A nanobody against a DUF4183 domain-containing protein

The target was a DUF4183 domain-containing protein from Paenibacillaceae: MLPEVNRYFYLSPTDIQLNSPVTIPATQFTNDQGQPVTEFVTLGPSSYSSLFLNGILQKSSLSRISANALTLNAMGGTIYAGTSIILEIIHFSVIMDP

The starting nanobody, numbered sequentially along its chain, was: EVQLLESGGGEVQPGGSLRLSCAASGFTISDYDMSWYRQAPGKQREWVSVIYKSGSTKYAESVKGRFTISRDNAKNTLYLQMSSLRAEDTAVYYCARIYLTSSNEIYVSWGQGTLVTVKP

All structures and binding effects described here were predicted by computation, not measured in a laboratory.

Consider first V to F at position 108 in the binder's CDR3 loop, which was predicted to worsen binding. V108 had rested against target P13, with a backbone hydrogen bond to target Q28. The variant could not be placed reliably on the target, so crowding by the aromatic ring was only a possible explanation. The starting design remained the current lead.

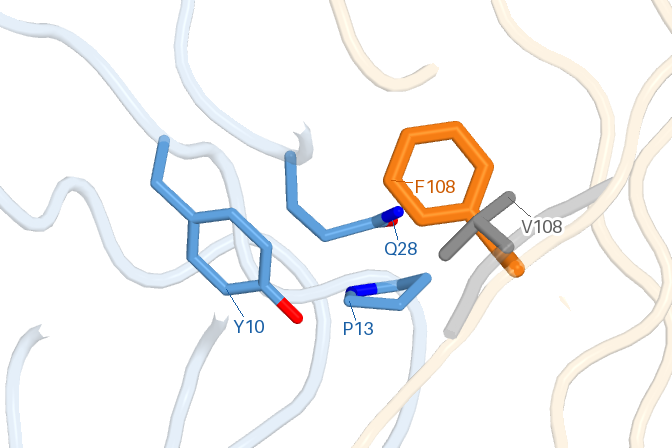
V to F at position 108 near target Y10, P13 and Q28, with the old side chain gray, the new one orange and target residues blue. The close-ups each come from a single predicted structure, whose polar contacts are dashed; the description keeps to bonds found in a majority of the models.

The second step combined I to P at position 106 with Y to E at position 107, and in prediction the mutant looked like a setback. Binder I106 had lain against target I16 and V22 and shared a backbone hydrogen bond with T23, while binder Y107 covered target P25. No dependable complex emerged. Proline lacks an amide hydrogen and could have disrupted the backbone pairing, but losing the neighboring ring might also have mattered.

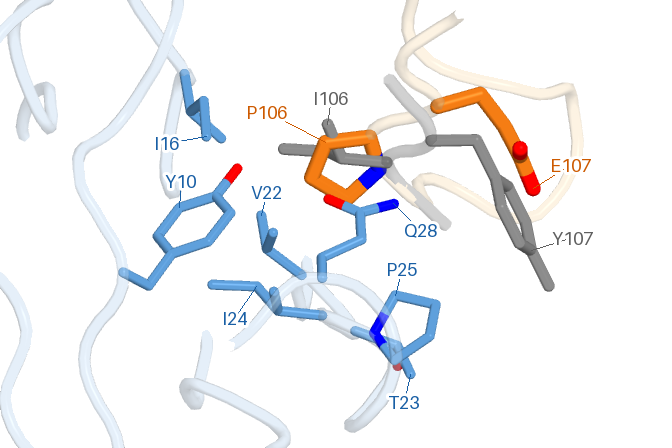
I to P at position 106 and Y to E at position 107, near target I16, V22, T23 and P25.

The variant with Y to V at position 52, in CDR2, was predicted to bind far better and became the current lead. The tyrosine had contacted target T14 and hydrogen-bonded to D15, whereas valine only grazed T14. The gains came nearby: binder D33 and V50 settled against target T14, and binder W47 formed a hydrogen bond to the backbone of target P13. The bulky ring, despite its own contacts, had apparently held its neighbors away from this target loop.

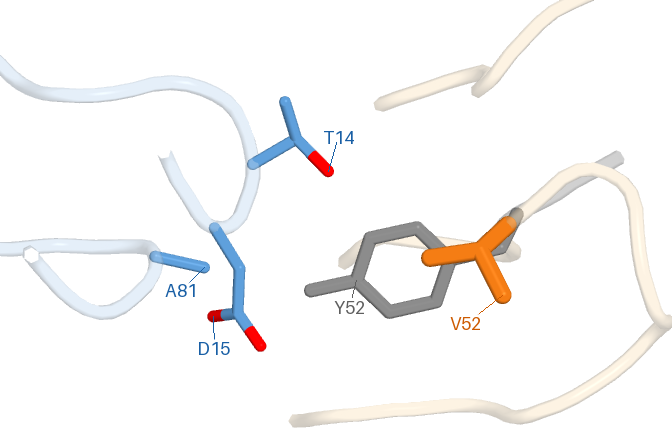
Y to V at position 52, near target T14, D15 and A81.

The next step evaluated V to Y at position 50 with I to T at position 106. This binder was computed to bind more weakly than the current lead. The new CDR2 tyrosine reached beyond target T14 to D15 and A81 and hydrogen-bonded to D15, but binder D33 lost its hydrogen bond to T14. Threonine kept the backbone pairing with target T23 while giving up isoleucine's nonpolar contacts with I16, V22 and I24. These losses seemed to outweigh what the tyrosine added.

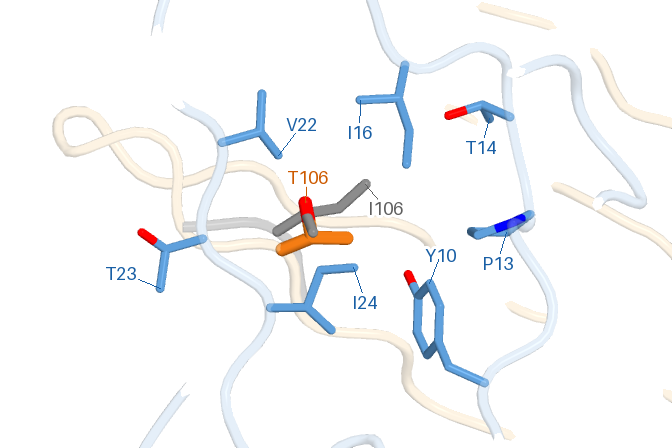
I to T at position 106, near target I16, V22, T23 and I24.

The predicted effect of N to F at position 104 with I to Y at position 106 was much weaker binding. Binder N104 had made hydrogen bonds to target S20 and the backbones of P21 and T23, next to the nonpolar patch occupied by binder I106. The variant had no trustworthy placement. A phenylalanine side chain cannot replace asparagine's hydrogen bonding, and tyrosine may have been too large for the patch.

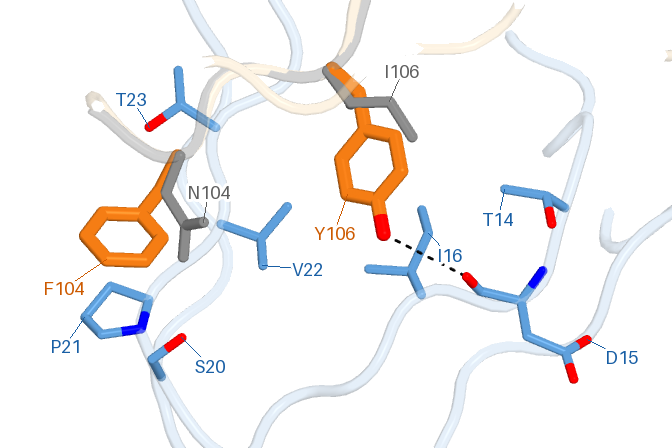
N to F at position 104 and I to Y at position 106, near target I16, S20, P21 and V22.

Binding after I to L at position 106 and V to W at position 108 was modelled as far weaker. The original residues had met target I16, V22 and I24 and target P13 and Q28, respectively, and where their replacements sat was uncertain. Tryptophan echoed the earlier phenylalanine, suggesting limited room beside P13, although leucine's different branching could have contributed.

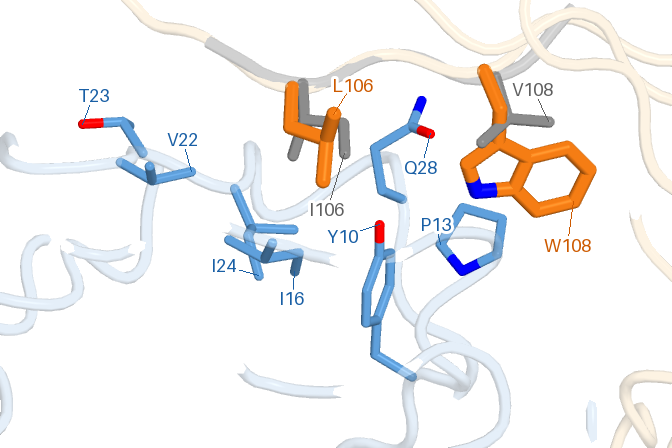
I to L at position 106 and V to W at position 108, near target P13, I16, V22 and Q28.

Consider next D to E at position 33 with S to I at position 35, both in CDR1, which worsened predicted binding greatly. Binder D33 had touched and hydrogen-bonded to target T14, and binder S35 had bonded to the backbone of target P13. The new arrangement was unresolved. Glutamate keeps the charge but carries it one carbon farther out, perhaps too far for T14, while isoleucine replaces a hydroxyl with considerable bulk.

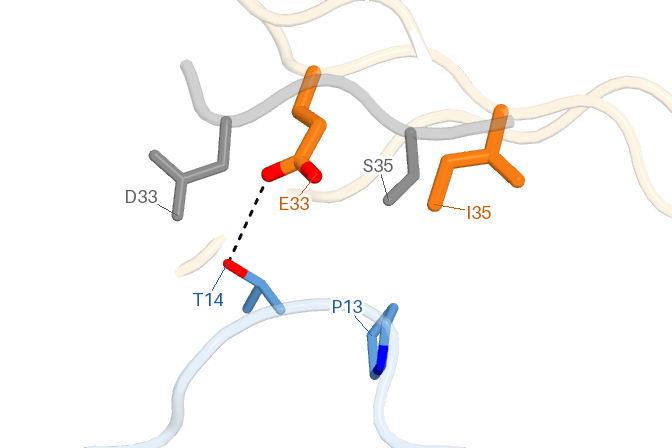
D to E at position 33 and S to I at position 35, near target P13 and T14.

The mutant with K to S at position 58, in CDR2, looked like a step backward in the predictions. Lysine had formed a salt bridge with target D15, and the short, neutral serine found no lasting contact. Binder W47 also lost its hydrogen bond to the backbone of target P13, suggesting that the charge pair helped seat the surrounding surface.

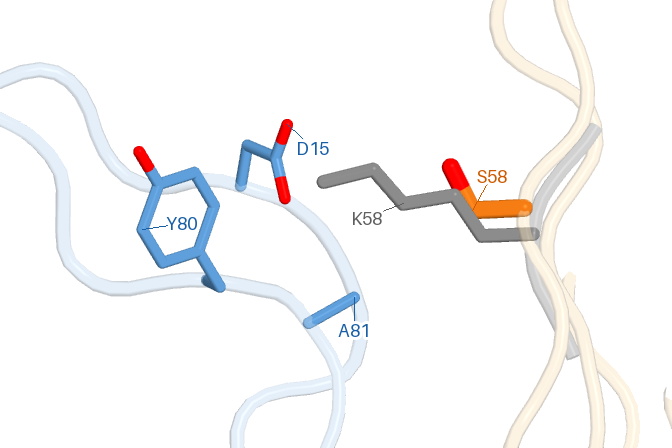
K to S at position 58, near target D15, Y80 and A81.

The variant with L to Q at position 100 and V to L at position 108 was predicted to bind better, and both edits joined V52 in the current lead. Neither residue at position 100 engaged the target consistently. Binder L108 kept valine's contact with target P13 and its backbone hydrogen bond to Q28, while binder S35 lost its bond to P13. The contacts did not explain the gain, and neither edit could be credited alone.

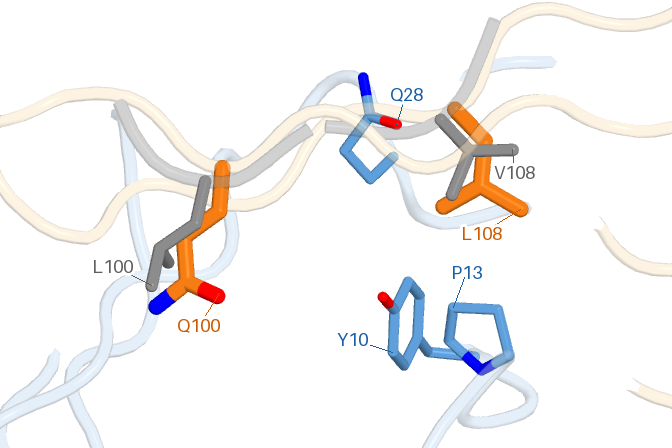
L to Q at position 100 and V to L at position 108, with target Y10, P13 and Q28.

The following step evaluated D to E at position 33 with N to E at position 104. This binder was expected to bind far more weakly than the current lead. Both edits altered hydrogen-bonding residues, one facing target T14 and the other target S20 and P21, and no convincing complex was found. Unlike asparagine, a charged glutamate side chain cannot donate a hydrogen bond to a backbone carbonyl. Glutamate at position 33 was again suspect, but again had a companion edit.

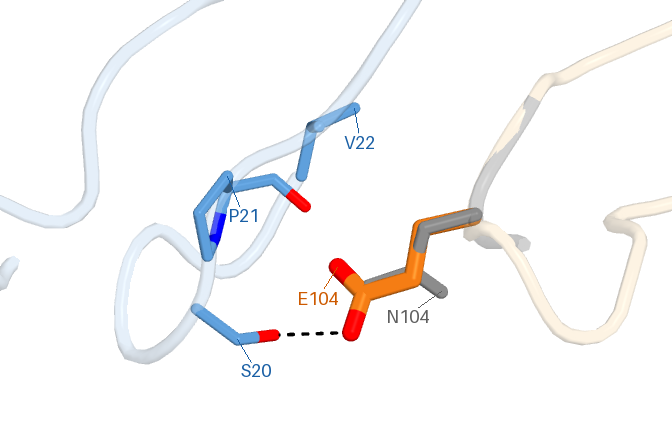
N to E at position 104, near target S20, P21 and V22.

The computed effect of S to V at position 35 with I to V at position 98 was much stronger binding, and this variant became the current lead. Serine had only brushed target P13, whereas valine fitted against it, and the shortened CDR3 residue at position 98 kept its own contact with that proline. Binder R45 also gained contact with target L11, and binder N104 with target V22. The compact valines plausibly gave the nonpolar proline ring a better seat, though their contributions were not separated.

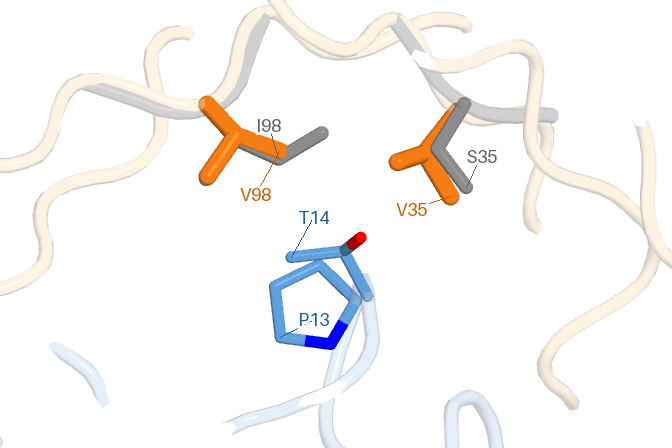
S to V at position 35 and I to V at position 98, near target P13 and T14.

Predicted binding after V to L at position 35 and V to H at position 50 was far weaker. Leucine still met target P13, and histidine contacted and hydrogen-bonded to target T14, which valine had only skimmed. In the binder's framework, however, Y37 lost contact with target P13 and R45 with target L11. One or both larger side chains may have propped the surfaces apart.

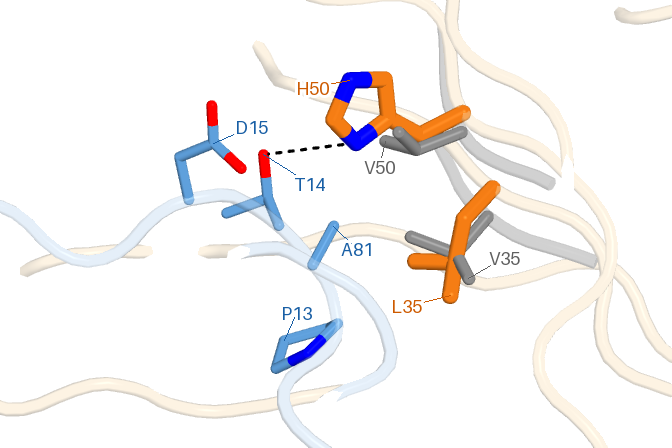
V to L at position 35 and V to H at position 50, near target P13, T14, D15 and A81.

Consider Y to T at position 107, which lowered predicted affinity. Threonine touched target P25 and Q28 as tyrosine had, and binder E105 gained contact with P25, so the contacts offered no clear cause. A broad aromatic face may simply have covered the proline better than a short, polar side chain could.

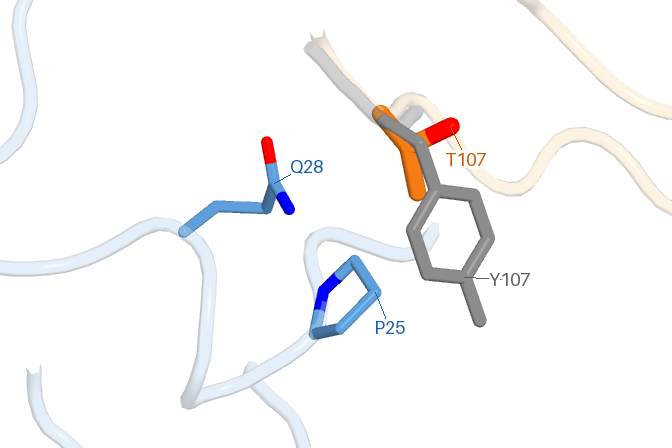
Y to T at position 107, near target P25 and Q28.

The mutant with V to M at position 35 looked, as modelled, like a large step backward. Methionine still reached target P13, and binder Q44 gained contact with target F9 and hydrogen bonds to T30 and the backbone of N31. Yet binder Y37 again parted from target P13, and binder R45 from target L11. This lone edit reproduced the losses seen in the leucine and histidine variant, supporting the inference that a long side chain here shifted the framework out of place.

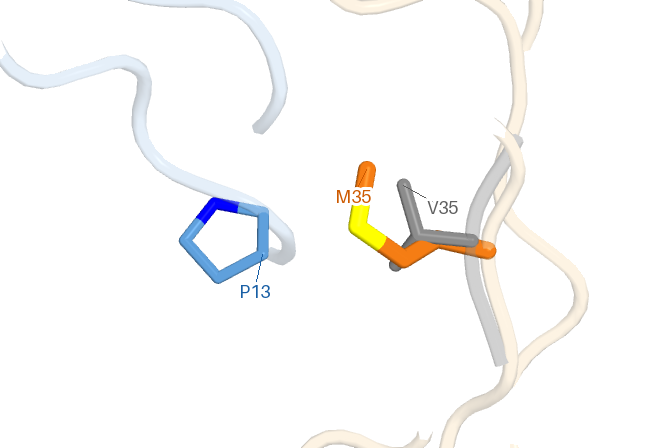
V to M at position 35, near target P13.

The variant with V to A at position 50 was predicted to bind about equally well, and the current lead kept its valine. That residue had made only glancing contact with target P13, T14 and A81, and alanine still grazed P13 and T14. The position seemed to contribute little directly, so trimming it made little difference.

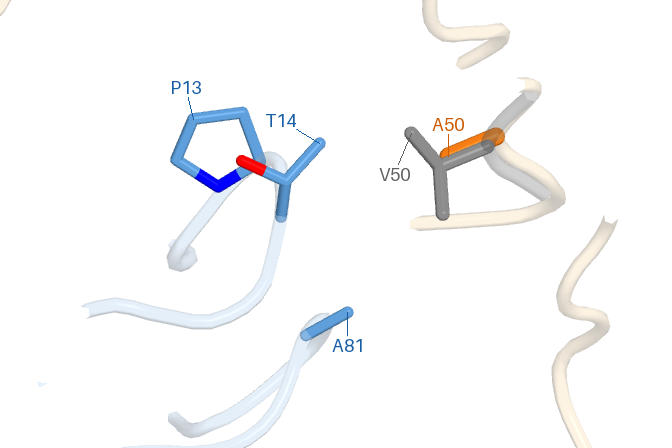
V to A at position 50, near target P13, T14 and A81.

Another step evaluated K to S at position 58 with Y to L at position 107. This binder was computed to bind far more weakly than the current lead, and its placement on the target was uncertain. The edits removed the salt bridge to target D15 and the ring that had lain against target P25 and Q28. Replacing either residue alone had already been unfavorable, so the costs may have accumulated.

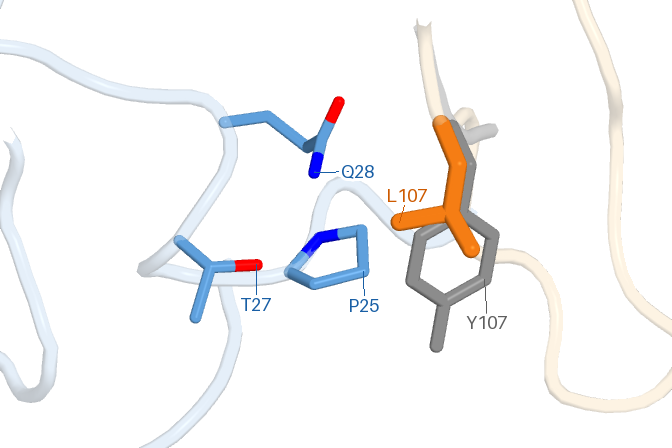
Y to L at position 107, laid onto the earlier design's pose near target P25, T27 and Q28.

The best design overall carried S to V at position 35, Y to V at position 52, I to V at position 98, L to Q at position 100 and V to L at position 108. It was predicted to bind far better than the start, and its modelled interface was well defined.

Its sequence was: EVQLLESGGGEVQPGGSLRLSCAASGFTISDYDMVWYRQAPGKQREWVSVIVKSGSTKYAESVKGRFTISRDNAKNTLYLQMSSLRAEDTAVYYCARVYQTSSNEIYLSWGQGTLVTVKP

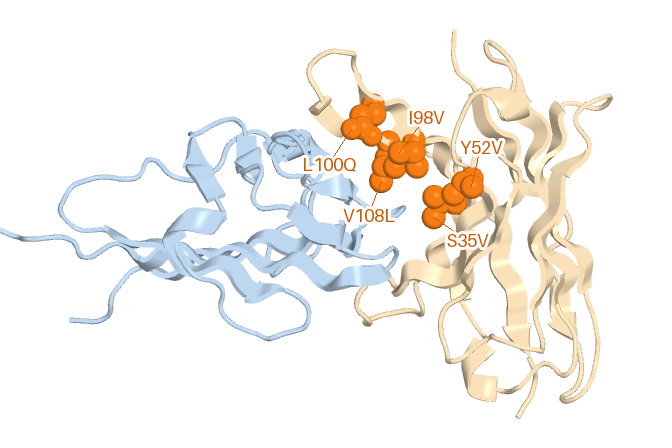
The whole final complex, with the target pale blue, the binder pale orange and the side chains that differ from the start as orange spheres.

The predictions favored a binder that closely cradled the target's P13 and T14 loop. Aliphatic side chains at binder positions 35, 98 and 108 surrounded the proline together with framework Y37 and W47, while Y37 and R45 met target L11. Small residues suited positions 50 and 52. Polar support came from binder D33, hydrogen-bonded to target T14, and from the positive charge of binder K58 opposite target D15.

Along the target's V22 to P25 stretch, the favored CDR3 paired its backbone with target T23. It offered a hydrogen-bonding asparagine at position 104, an isoleucine at 106 for target I16 and V22, and a tyrosine at 107 for target P25, though positions 104 and 106 were only ever changed alongside another edit. The predictions argued against long side chains at position 35, aromatic rings at 52 and 108 and probably at 50, and the loss of K58 or Y107. Extra hydrogen bonds did not rescue variants that gave up close nonpolar fit.